# Side-chain changes in a minibinder against a RelE/ParE family toxin

Target, a bacterial RelE/ParE family toxin from a type II toxin-antitoxin system: MATVTLTPDAGEQLEALHNPVHARVLRLLVRLEQWPSVSGAKPLSGELAGRYRLRTGDYRVQFHVQGESVIVEKIGHRDKFYGE

Starting design, a 93-residue minibinder: HMTPEELSARELRQLSEINRGFLRLAAEAETLSPEELRRIDRRLTEAMRRARRLAQEAADAGIREAAARIHRTLGLLQRYRRRILREKERAQQ

Here is the predicted structure of the unmutated complex.
Amino acid sequence: MATVTLTPDAGEQLEALHNPVHARVLRLLVRLEQWPSVSGAKPLSGELAGRYRLRTGDYRVQFHVQGESVIVEKIGHRDKFYGE
Amino acid sequence: HMTPEELSARELRQLSEINRGFLRLAAEAETLSPEELRRIDRRLTEAMRRARRLAQEAADAGIREAAARIHRTLGLLQRYRRRILREKERAQQ
């Protein structure tokens, strides 16, 4: 079972969410505690190789794994998620 | 007699487990009664007080990595508490 933590930026992004998206993202973070037994996690490539992404509706959660920790790096709407 | 590093690792594991419990409660906050939310808020306040004490102890002992990890845990507990308080306020309307 993994420990879920958030970078400062991801924490700010989480707090900016309104319900019901906020609750959905929190439930997604609960699922991440079961890493690597998490369905729907897509490995990223290119500059983001070693990162993963999960979806809930139009929102995305990007993370990487260090030891027993899942580190959530970014939370956002799909339209703005890819750095644009 | 345990070394400071062994004691710190044990405390950090316990704090991580506490954090996991509150993540799950925060994720389900909208389904909880006002009485349950008040009880959780008291438990969160106690957990945060413990985390602050542990962070100070680690800092006083010069164990900077442990202090930083505890501060990150404290930040998460604060976010979960804000969620619980938001739901408590909503449930009273």

The site combined the target's N-terminal strand with a neighbouring helical surface, where hydrophobic L26, L29 and V30 lay among charged E15, R27 and E33. Binder helix 1 placed L23 and A27 against the hydrophobic patch, while binder helix 3 reached the strand through L76 and target E15 through R79 and R82.

All structures and binding changes here were computed by a model, and none was measured. Each variant was built from, and compared with, the best design up to that point, called the reference.

## 1. G21→A

Binder G21, in helix 1, had no consistent contact with the target. With alanine in its place, the complex was predicted to be less stable, and the model found no reliable binding pose. Alanine usually suits a helix better than glycine, and the contacts did not explain the loss.

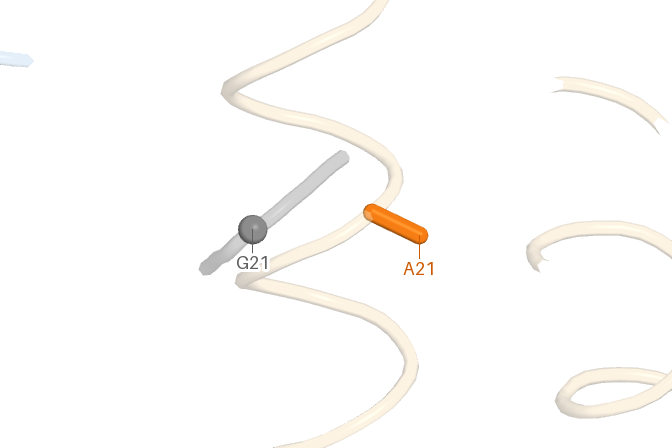
G21→A overlaid on the reference pose, with the old residue gray and the new one orange; target residues, blue in the close-ups, are too distant to appear here. Only one of the repeated predictions is pictured each time, with dashes for its possible hydrogen bonds; some don't hold up in repeat predictions, and the text doesn't count them.

## 2. R24→A

Binder R24, in helix 1, lay against target V30 and formed a salt bridge with target E33. With R24→A, the model suggested, the binder might well bind far less avidly. No dependable pose emerged. Alanine has neither the reach nor the charge of arginine, and the starting design may have depended on one or both.

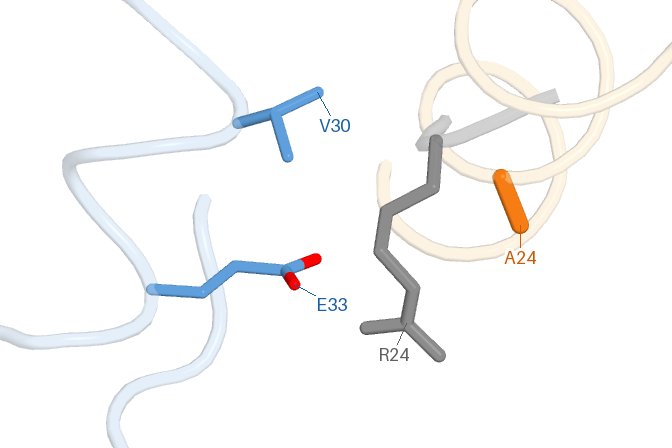
R24→A beside target V30 and E33.

## 3. R24→H

Histidine next replaced the same arginine, the partner of target V30 and E33. The substitution likely made the binder looser than the reference, according to the model, which could not place it with confidence. Histidine is shorter and mostly uncharged, so it plausibly failed to supply the support that arginine gave this particular design.

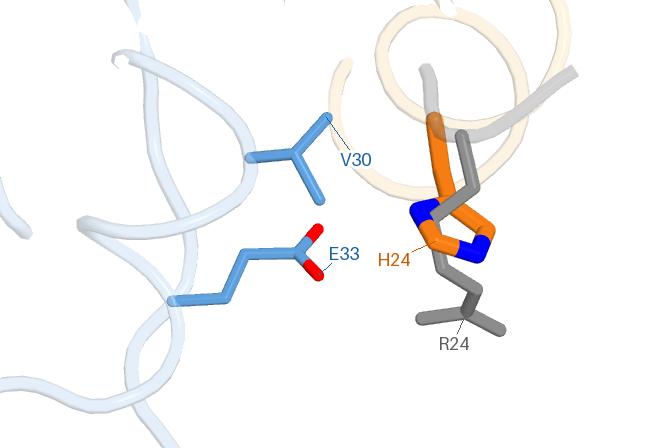
R24→H beside target V30 and E33.

## 4. E30→L

Binder E30, further along helix 1, formed a salt bridge with target R27. The E30→L variant was predicted to bind less avidly than the reference. Its position on the target was uncertain, but leucine cannot pair with a positive charge, and losing that pairing was a possible cause.

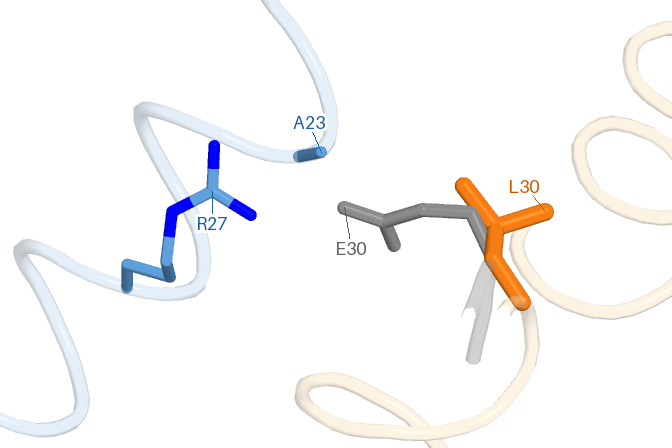
E30→L overlaid on the reference pose, with target A23 and R27.

## 5. R86→D

Binder R86, in helix 3, only grazed target H22. By the model's account, aspartate here likely diminished binding, and no trustworthy pose resulted. So light a contact hardly explained the loss, although reversing the charge may have made helix 3 less compatible with nearby target E15.

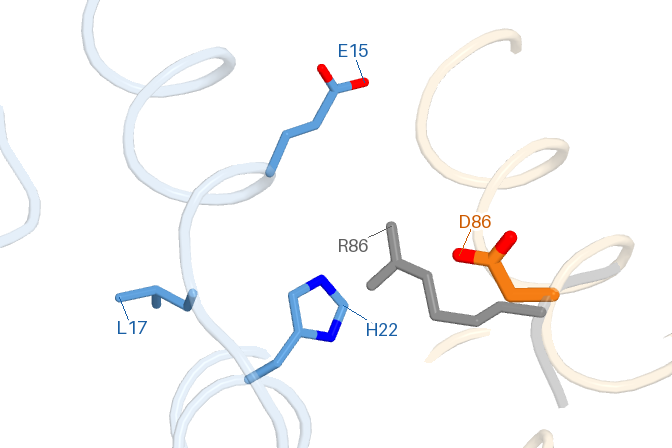
R86→D with target E15, L17 and H22.

## 6. R20→Y

Binder R20, in helix 1, rested against target M1 and E33 and hydrogen-bonded to target T3 and the backbone of target A2. Once the binder acquired R20→Y, the complex was expected to be less stable. The new contacts could not be assigned reliably. One possibility was that a rigid, bulky ring fitted poorly where a flexible chain had lain.

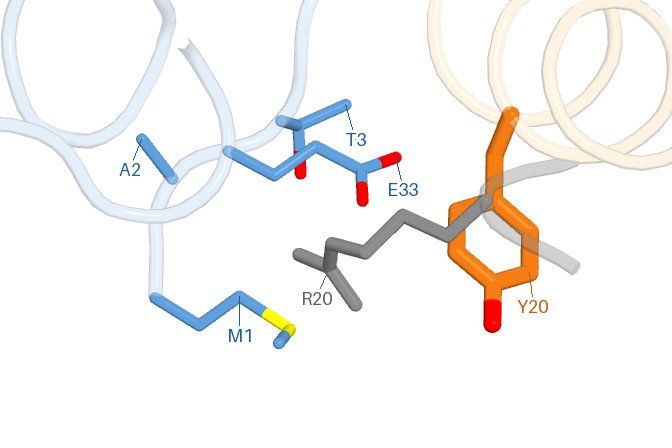
R20→Y with target M1, A2, T3 and E33.

## 7. Y80→A

Binder Y80, in helix 3, made only marginal contact with target L26. With Y80→A, the binder was predicted to bind far less avidly, and the model settled on no convincing pose. The old contact did not account for so large an effect. The ring may have helped shape the binding face, a role that a methyl group could not fill.

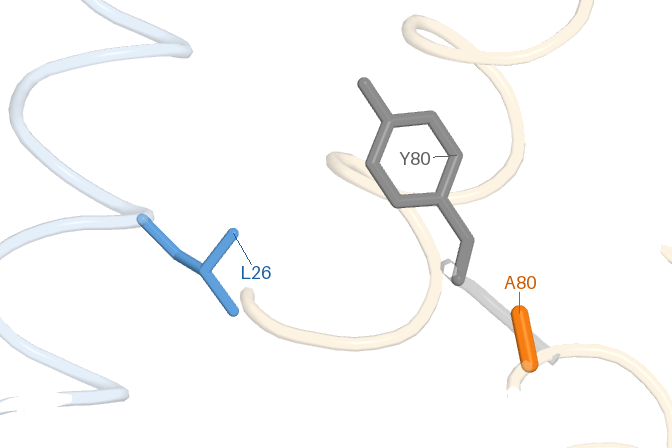
Y80→A beside target L26.

## 8. D60→S

Binder D60 sat in the loop before helix 3, without a persistent target contact. In the model, D60→S likely made the binder tighter than the reference, which was still the starting design. Serine did not engage the target either, so the benefit was presumably indirect, perhaps through loop geometry. This variant became the reference.

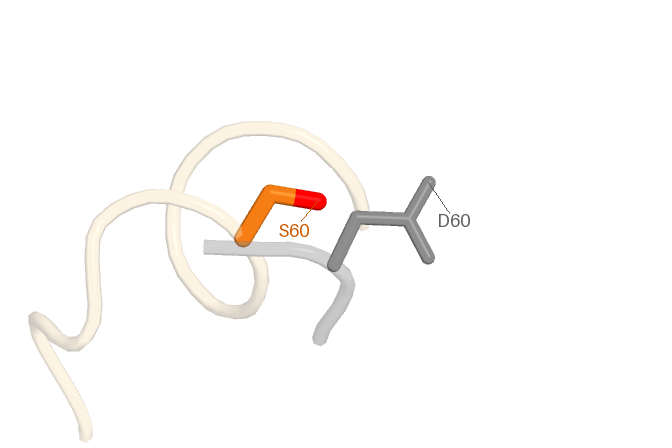
D60→S, with no target residue near enough to draw.

## 9. A61→E

Binder A61, at the beginning of helix 3, also lacked a steady partner on the target. The A61→E variant was predicted to bind far more avidly than the reference. It became the new reference, carrying D60→S forward too.

The glutamate made no lasting target contact, but the pose shifted. Binder N19 now lay against target T3 and hydrogen-bonded to the backbone of target V4, a residue that binder L23 also reached. Binder E30 lost its salt bridge to target R27, binder L76 left target T5, and binder R79 lost its hydrogen bond to the backbone of target G11.

Glutamate often stabilizes the start of a helix, where its charge complements the exposed backbone amides. Such an effect may have favored the new pose, although the contacts did not establish the cause.

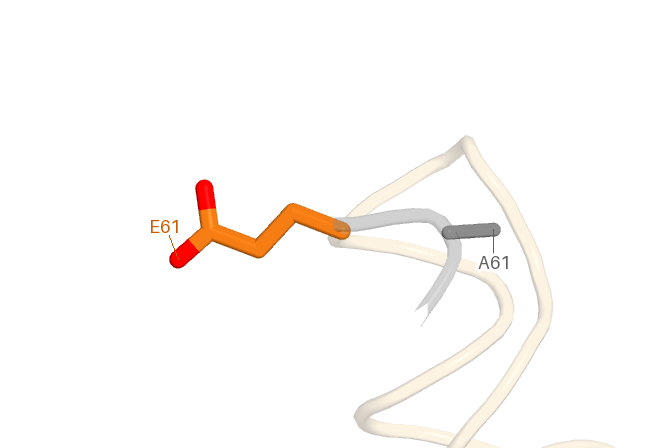
A61→E with the two binders superimposed and no target residue near enough to draw.

## 10. R20→D

In the new reference, binder R20 touched target M1 and E33 and hydrogen-bonded to target T3. With aspartate there, the complex was predicted to be about as stable as before, so the reference stayed.

D20 hydrogen-bonded to the backbone of target V4 but lay against the like charge of target E33. Target T3 gained a hydrogen bond from binder S16 and contact with binder I70, while losing its packing with binder N19. These gains and costs may have cancelled.

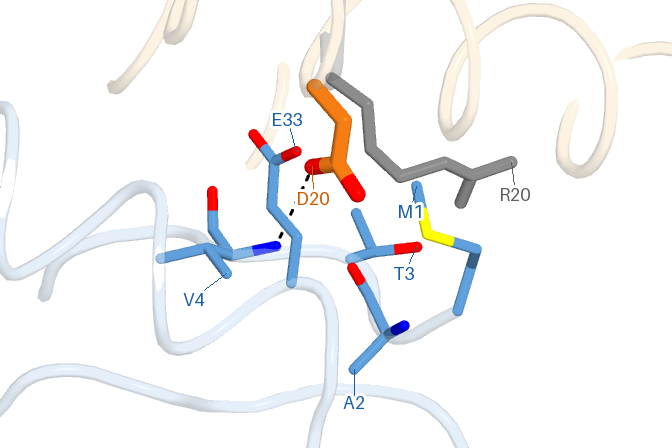
R20→D with target M1, A2, T3, V4 and E33.

## 11. R72→W

Binder R72, in helix 3, hydrogen-bonded to the backbone of target L6 and leaned on target P8. With R72→W, the model suggested, the binder might well bind much as before. Tryptophan kept the proline contact and bonded to the backbone of target T7 instead. Aromatic rings often sit well against proline, but this one apparently offered no advantage over arginine.

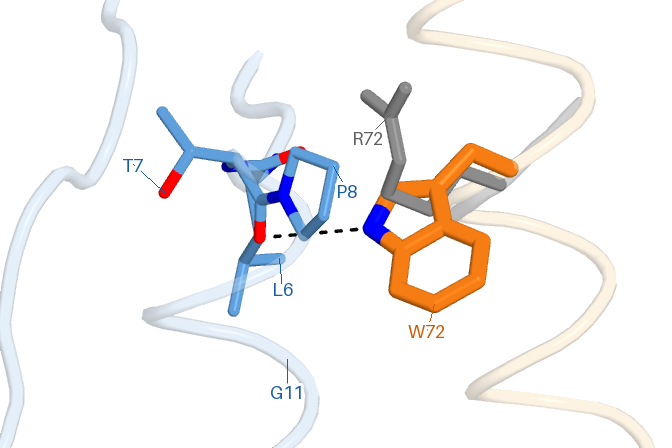
R72→W with target L6, T7, P8 and G11.

## 12. R69→E

Binder R69, in helix 3, hydrogen-bonded to target T5 and lay against both T5 and target I71. R69→E left the binder, by prediction, neither tighter nor looser than the reference. Glutamate retained both interactions with T5 but lost I71. A threonine hydroxyl can donate or accept a hydrogen bond, which probably let either charge serve.

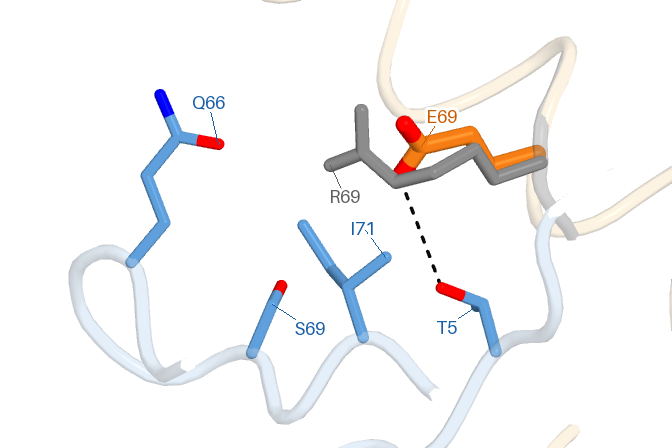
R69→E with target T5, Q66, S69 and I71.

## 13. R72→I

This substitution returned to binder R72, which contacted target P8 and the backbone of target L6. The R72→I variant was expected to bind about as well as the reference. Isoleucine preserved only the packing against P8. Together with the tryptophan result, this suggested that the hydrogen bond was dispensable.

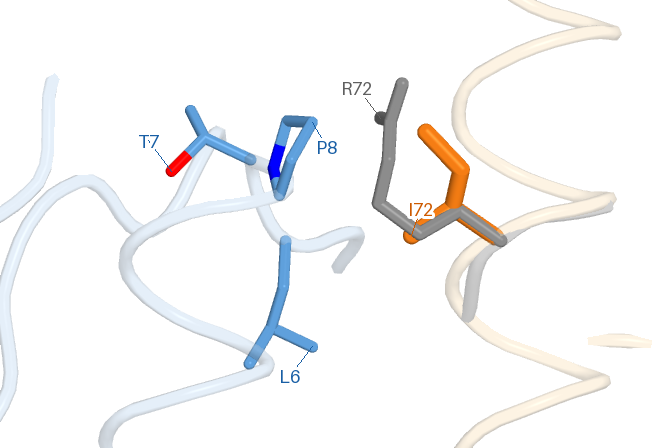
R72→I with target L6, T7 and P8.

## 14. R20→A

Alanine removed most of the binder side chain that met target M1, T3 and E33. From what the model indicated, R20→A likely had little effect on binding. A20 merely brushed target E33, while binder S16 and I70 again replaced binder N19 at target T3.

Neighbouring residues thus seemed able to compensate for a short side chain. Tyrosine had been tested in the starting design, so its penalty could have reflected either bulk or that different background.

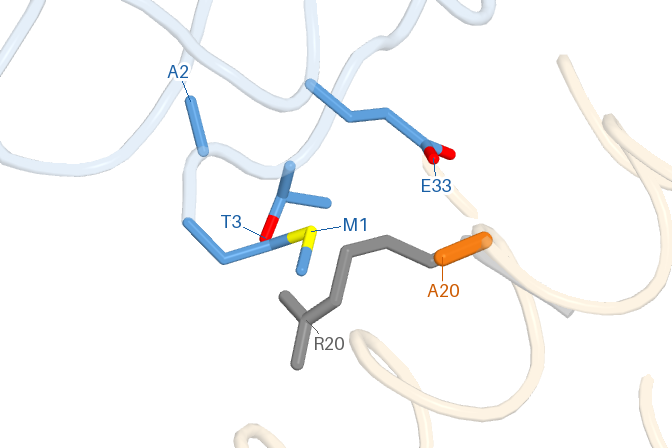
R20→A with target M1, A2, T3 and E33.

## 15. A27→V

Binder A27, in helix 1, nestled against target L26 and R27. Once the binder acquired valine there, the computed complex was about as stable as before. V27 touched the same residues, suggesting that the surface had room for a slightly larger nonpolar group without rewarding it.

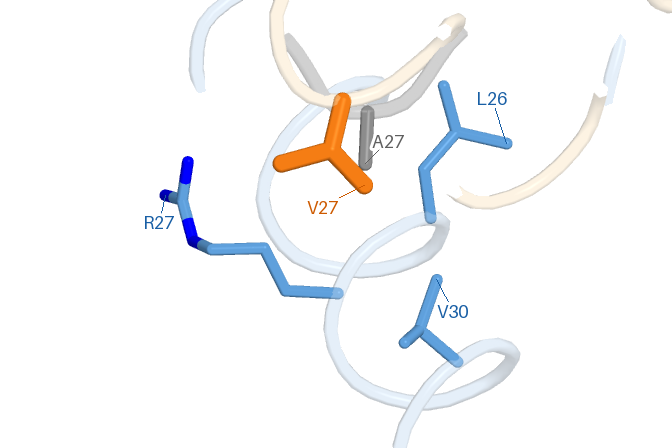
A27→V with target L26, R27 and V30.

## 16. R24→F

Binder R24 still lay against target V30 and paired with target E33. With R24→F, the binder was predicted to bind about as avidly as the reference, although phenylalanine lost the salt bridge and only skimmed V30.

The bridge therefore appeared unnecessary in this background. A large hydrophobic ring may have served better than alanine or histidine, or the substitutions at binder positions 60 and 61 may have made the interface more tolerant. The variants did not separate these explanations.

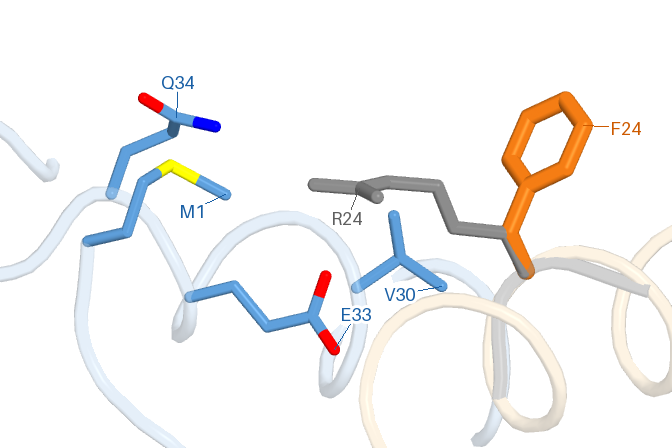
R24→F with target M1, V30, E33 and Q34.

## The final design and what the target favored

The best design carried D60→S and A61→E. It had a confidently modelled interface and was predicted to bind far better than the starting design.

Final sequence: HMTPEELSARELRQLSEINRGFLRLAAEAETLSPEELRRIDRRLTEAMRRARRLAQEAASEGIREAAARIHRTLGLLQRYRRRILREKERAQQ

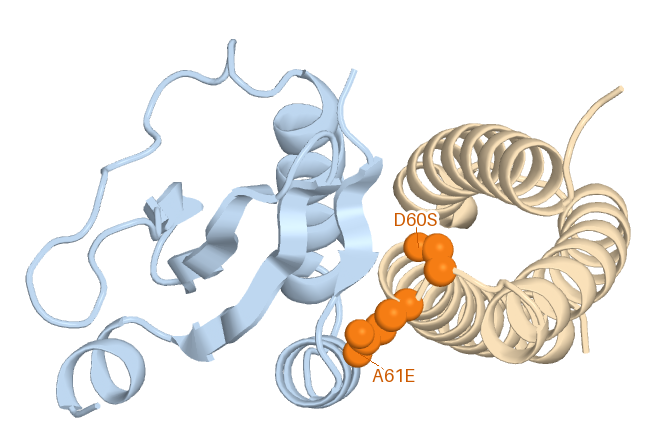
The final complex, with the target pale blue, the binder pale orange and the side chains from D60→S and A61→E as orange spheres.

The predictions favored a hydrophobic centre with polar edges. Binder L23 met target V4, L29, V30 and E33, binder L76 met target L6, G11 and E15, and alanine or valine at binder position 27 covered target L26 and R27. Binder Y80 lay against target H22 and L26 and, like binder E30, hydrogen-bonded to target N19. Binder N19 and T73 bonded to the target strand's backbone, while binder R79 paired with target E15. The roles of binder N19, L23, T73, L76 and R79 rested on structure alone, since none was substituted.

With S60 and E61 in place, the binder tolerated short side chains at 20, phenylalanine at 24, either charge at 69 and large hydrophobic residues at 72, all without predicted gain. In the starting design, the predictions argued most strongly against trimming R24 or Y80 to alanine, and also against G21→A, R24→H, E30→L, R86→D and R20→Y. Overall, they favored keeping the contact residues and placing serine and glutamate away from the target, where the loop entered helix 3.